# Contacts between a minibinder and an AlpA family regulator

The target was an AlpA family transcriptional regulator from Xanthomonadales.

Target sequence: MLERLEAIYRAIQQVPSLDHAIRLPELLAIVGVSKSTWYARLNVNSPSYDPRAPKPFKLGTSERSPSVWWRSAVMAYVTACADAQVKR

Starting minibinder, 90 residues: ETELDRELRRILEEANPNEESSEDDLPEANYRLSASIQELKGMPPSDFRDRSIRQLREVLASGRSARTKMRVYRLFLAAIRAEKRRLAAQ

All structures and binding outcomes described here were computed, and none was measured in an experiment.

## Facing target residues K35 to N45

Predicted binding worsened with E28N, a change in the binder's second helix. The glutamate had rested against target Y39, whereas the mutant could not be placed on the target with confidence. Asparagine is both shorter and uncharged, and either difference may have mattered. The starting design remained the running best.

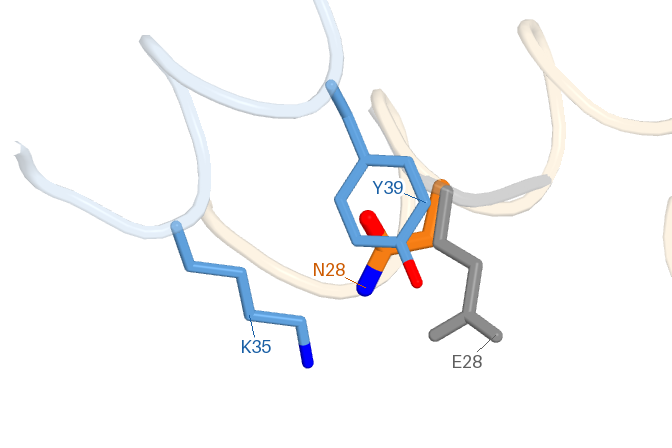
E28N laid onto the earlier design's pose, with the old side chain in gray, the new one in orange, and target K35 and Y39 in blue. Dashes in these pictures mark polar contacts in a single prediction; the text follows the consensus of the predictions, so the two can differ.

Computed affinity improved greatly after L60Y, in the third helix. Leucine had only grazed target N45, but tyrosine packed against it and formed a hydrogen bond to target N43. A longer side chain with a polar tip probably suited these two amides better. Elsewhere, binder E28 gained a salt bridge to target K35. This mutant became the running best.

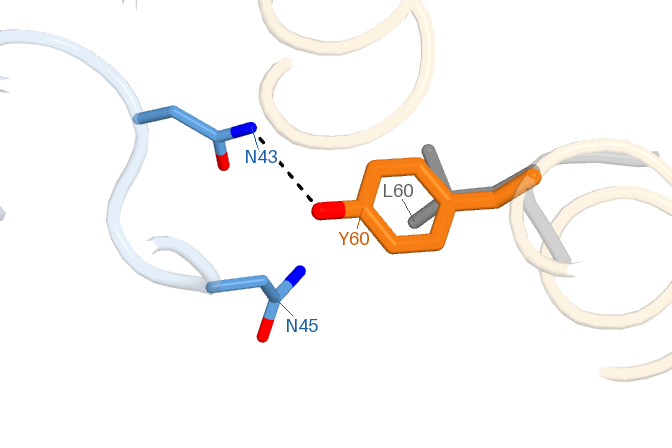
L60Y beside target N43 and N45.

Introducing S34L in the second helix gave much looser predicted binding. Serine had made hydrogen bonds to the same target asparagines, N43 and N45, and with leucine no reliable binding arrangement emerged. Leucine's side chain cannot make those bonds and may also have crowded the site. S34 was kept.

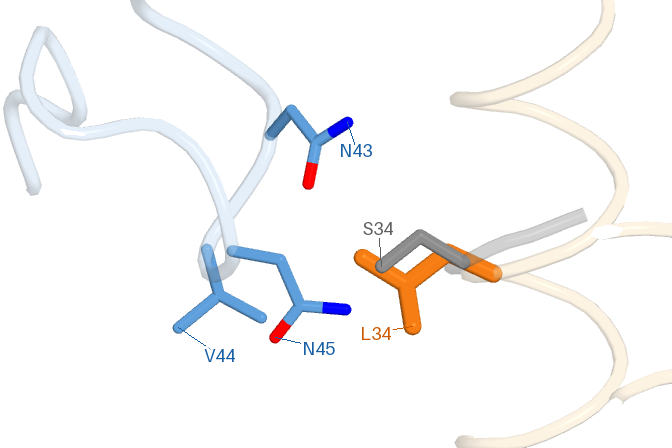
S34L overlaid on the earlier design's pose, with target N43, V44 and N45.

## The target's loops

With L77Y in the fourth helix, the mutant was predicted to engage the target better than the running best did. Leucine had packed against target E63 alone, while tyrosine also reached S62. The broad ring plausibly covered more of this loop, and the change was carried forward.

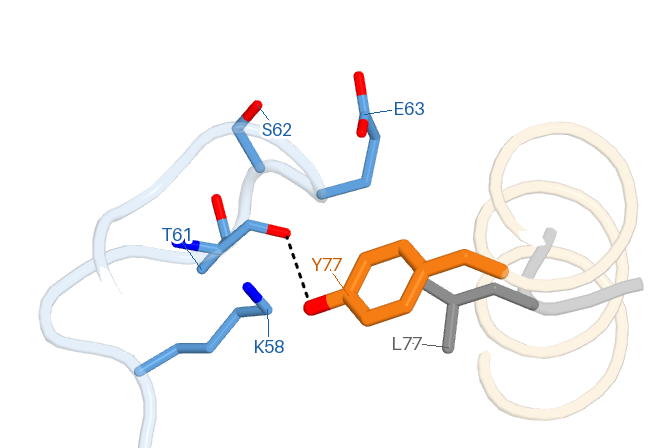
L77Y with target K58, T61, S62 and E63.

Modelled binding worsened sharply with Y60L, which restored the original leucine in the third helix. The hydrogen bond to target N43 disappeared, and packing against N45 dwindled to a faint touch. The tyrosine at binder position 77 evidently could not make up for this loss, so Y60 stayed.

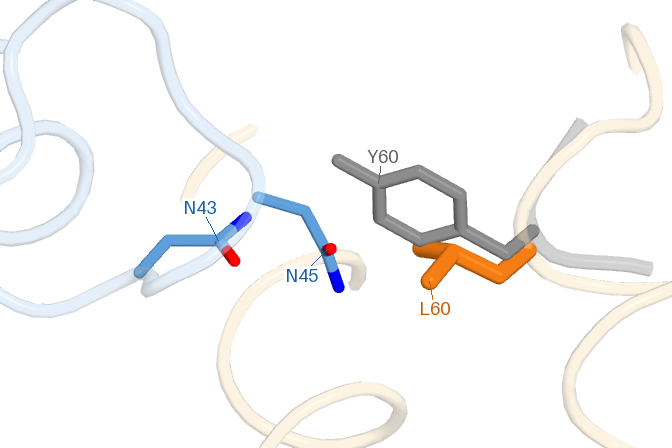
Y60L beside target N43 and N45.

## Around target S36 and Y39

Predicted affinity improved after P27A, in the second helix. Alanine lay against target S36 just as proline had, and the new contacts arose nearby: binder E23 packed against S36, and binder D24 formed a hydrogen bond to its backbone. Proline constrains a helix and lacks a backbone amide hydrogen, so replacing it may have let the preceding turn settle against the target. The mutant became the running best.

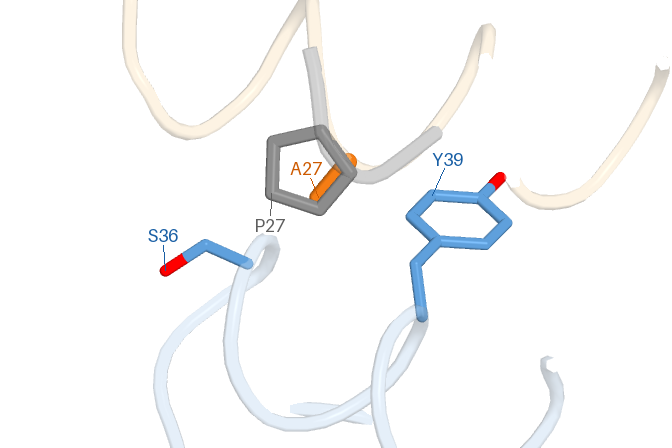
P27A with target S36 and Y39.

Introducing E23T, earlier in that helix, left predicted binding about level. Threonine only brushed target S36, where glutamate had packed against it, which suggested that this contact contributed little by itself. The change was not retained.

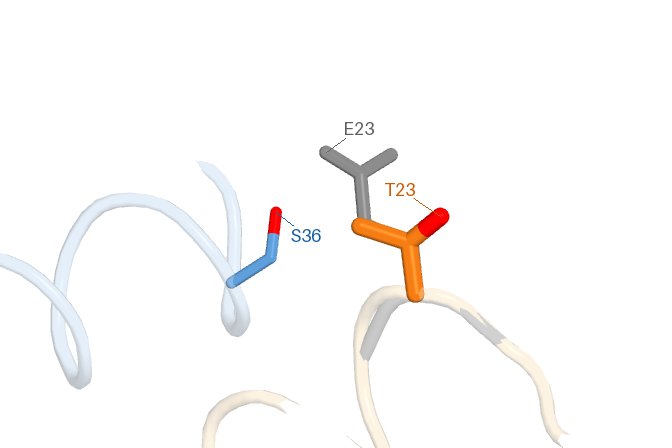
E23T next to target S36.

With Y31S in place, modelled engagement of the target was far poorer than for the running best. From the second helix, tyrosine had spanned target Y39, L42, N43 and P56, and the serine mutant had no dependable docked position. This largely nonpolar patch probably needed the broad surface of the ring, which a small hydroxyl side chain could not supply. Y31 was kept.

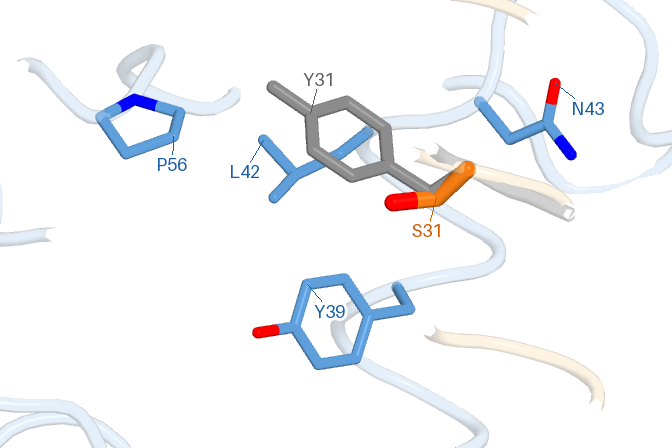
Y31S superimposed on the earlier design's pose, with target Y39, L42, N43 and P56.

## Along the target loop from K58 to S67

Predicted binding worsened greatly with Y77F. In the running best, this fourth-helix tyrosine now packed against target K58, S62 and E63 and made a hydrogen bond to the backbone of T61. Phenylalanine lacks only the hydroxyl, yet the mutant's placement became uncertain. An aromatic ring may have needed that polar anchor to sit well on the loop. The bond could not be the whole explanation, since earlier designs had docked with leucine here. Y77 stayed.

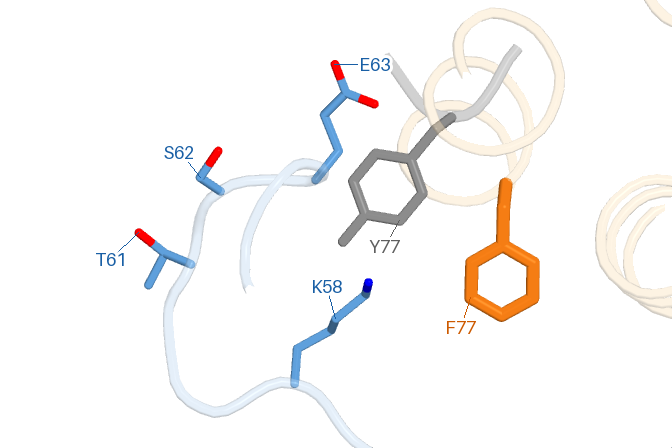
Y77F with target K58, T61, S62 and E63.

Computed affinity was essentially unchanged after R74K, also in the fourth helix. Lysine preserved the packing against target E63 without arginine's close approach to the like-charged target R64, and binder Y73 gained contact with E63. These shifts brought no clear advantage, and the running best kept R74.

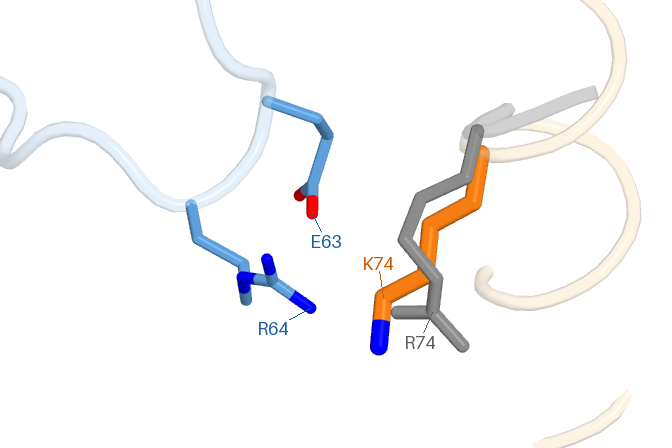
R74K near target E63 and R64.

Introducing A78R, a turn further along, gave tighter predicted binding. Alanine had made no consistent contact, whereas arginine packed against target E63 and formed a salt bridge with it. Binder Y77 also gained packing against target T61. The long, positive side chain apparently reached an acidic partner that alanine could not, and this mutant became the running best.

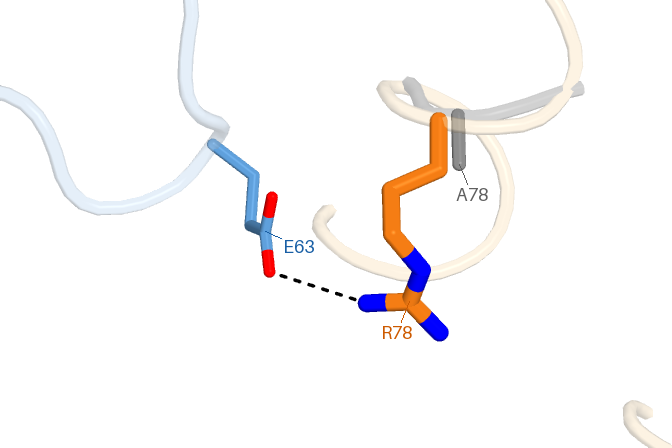
A78R beside target E63.

With R32Q in the second helix, the target was predicted to be engaged about as well as by the running best. Arginine had formed a hydrogen bond to target S67 while lying near the positive charge of target K58. Glutamine scarcely reached S67, and binder Y77 lost its packing against target T61. Relief of charge repulsion may have offset the lost contacts. The change was not adopted.

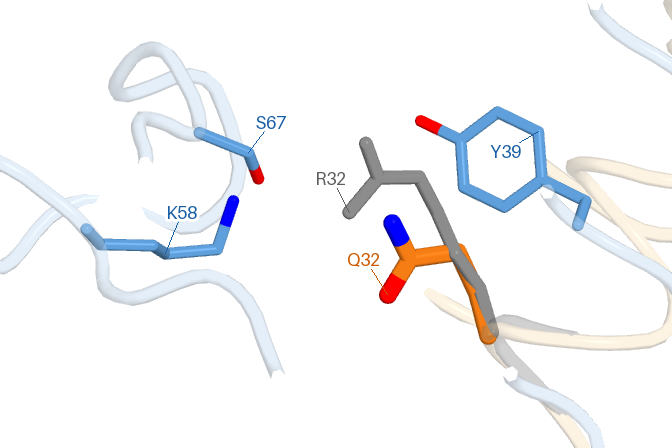
R32Q with target Y39, K58 and S67.

Modelled binding worsened severely with R32L, and no trustworthy arrangement of the complex was found. Glutamine had also given up the charge and the hydrogen bond to target S67, at no evident cost, so those losses were unlikely to be the cause. More probably, a branched, nonpolar side chain fitted poorly in these polar surroundings. R32 stayed.

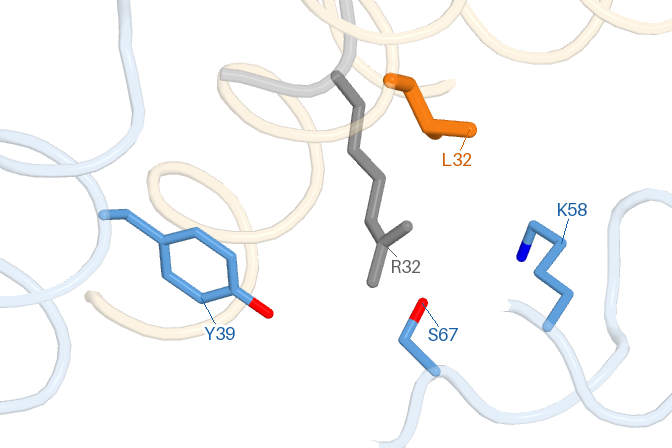
R32L laid onto the earlier design's pose, with target Y39, K58 and S67.

## The target's K35 helix and the binder's periphery

Predicted affinity was again reduced after E28N, this time made in the current running best. Glutamate had packed against target K35 and Y39 and formed a salt bridge with K35. Asparagine kept the contact with Y39 and added a hydrogen bond to it, but no longer engaged K35. The salt bridge from binder D25 to K35 also vanished, as did packing between binder Y77 and target T61. The new hydrogen bond seemed a poor exchange for charge pairing, and E28 was kept.

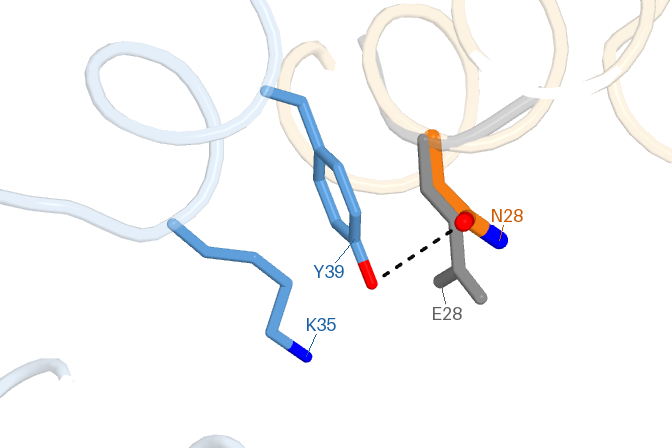
E28N with target K35 and Y39.

Introducing N18D in a binder loop left predicted binding roughly steady. Neither residue made a lasting contact with the target, so the added negative charge presumably had no partner there. Binder Y77 lost its packing against target T61 without apparent penalty. The running best was unchanged.

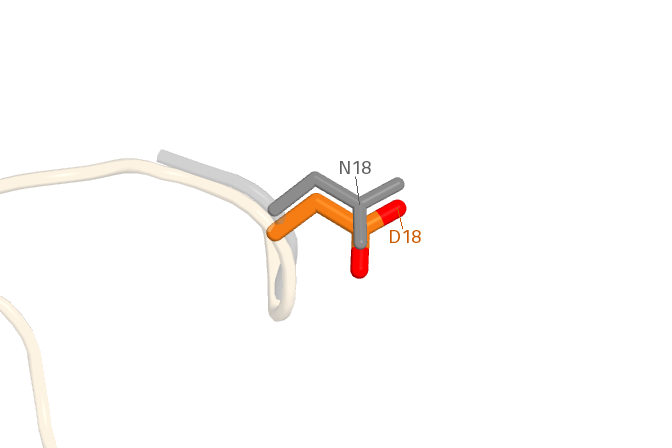
N18D, with no target residue near enough to be drawn.

With A61R in the third helix, modelled engagement was about equal to that of the running best. Although adjacent to binder Y60, neither alanine nor arginine held a contact with the target, suggesting that an extra arginine was of little use without a partner in reach. Packing between binder Y77 and target T61 again dropped out, for no reason visible in the contacts. The change was set aside.

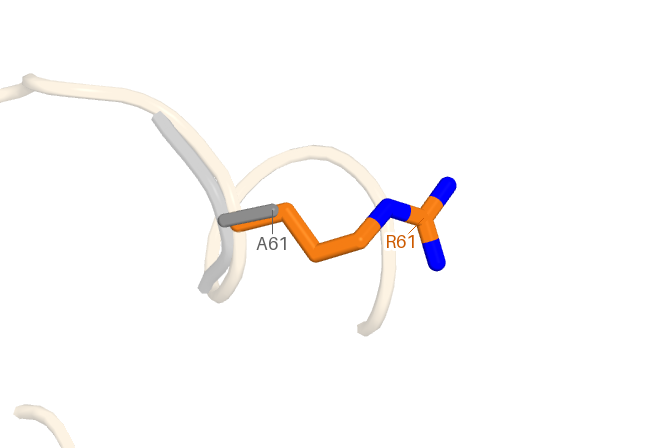
A61R, with no target residue close enough to appear.

Predicted binding held with E23D, in the second helix. Aspartate kept the charge but only skimmed target S36, and binder Y77 once more lost its packing against target T61. As with threonine, a shorter side chain was tolerated here. The running best kept E23.

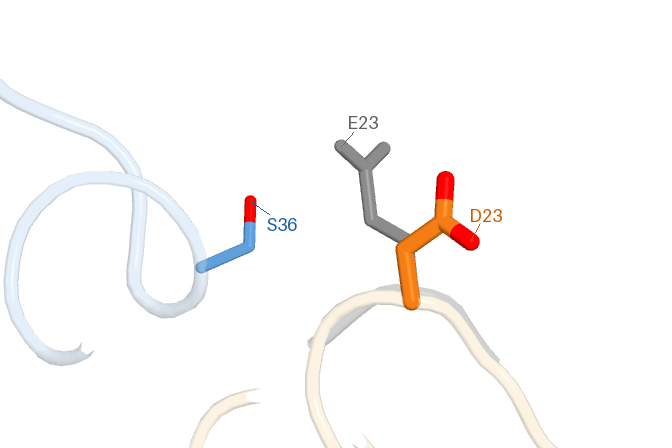
E23D next to target S36.

## The interface as a whole

The best design overall carried P27A, L60Y, L77Y and A78R. It was predicted to bind far better than the starting design, and its interface was modelled with confidence.

Final sequence: ETELDRELRRILEEANPNEESSEDDLAEANYRLSASIQELKGMPPSDFRDRSIRQLREVYASGRSARTKMRVYRLFYRAIRAEKRRLAAQ

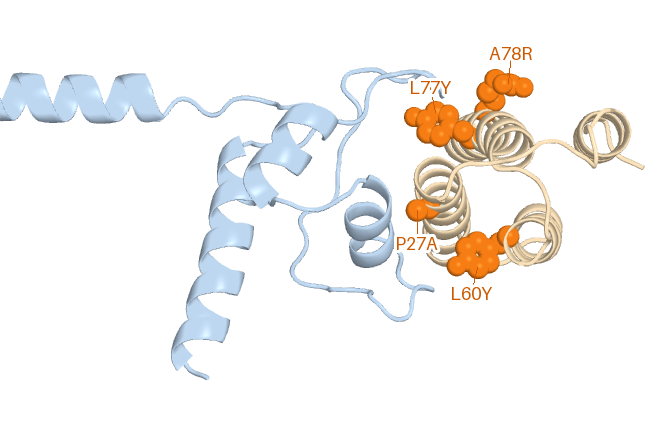
The whole final complex, with the target in pale blue, the binder in pale orange, and the side chains that differ from the start as orange spheres.

The predictions favored a large aromatic side chain at binder position 31, covering target Y39, L42, N43 and P56. Beside it, target N43 and N45 were best served by hydrogen-bonding partners: a small serine at binder position 34 and a tyrosine at 60. The target loop around T61 and E63 favored another tyrosine at binder position 77. Complementary charges flanked these contacts, with binder D25 and E28 paired to target K35 and binder R78 to target E63. Opposite target S36, alanine was preferred to proline at binder position 27.

Binder position 32 accepted either arginine or glutamine, and positions 18, 23, 61 and 74 tolerated the changes tried. The predictions argued against leucine at 32, 34 or 60, a small residue in place of Y31, a shorter neutral residue in place of E28, and removal of the hydroxyl from Y77.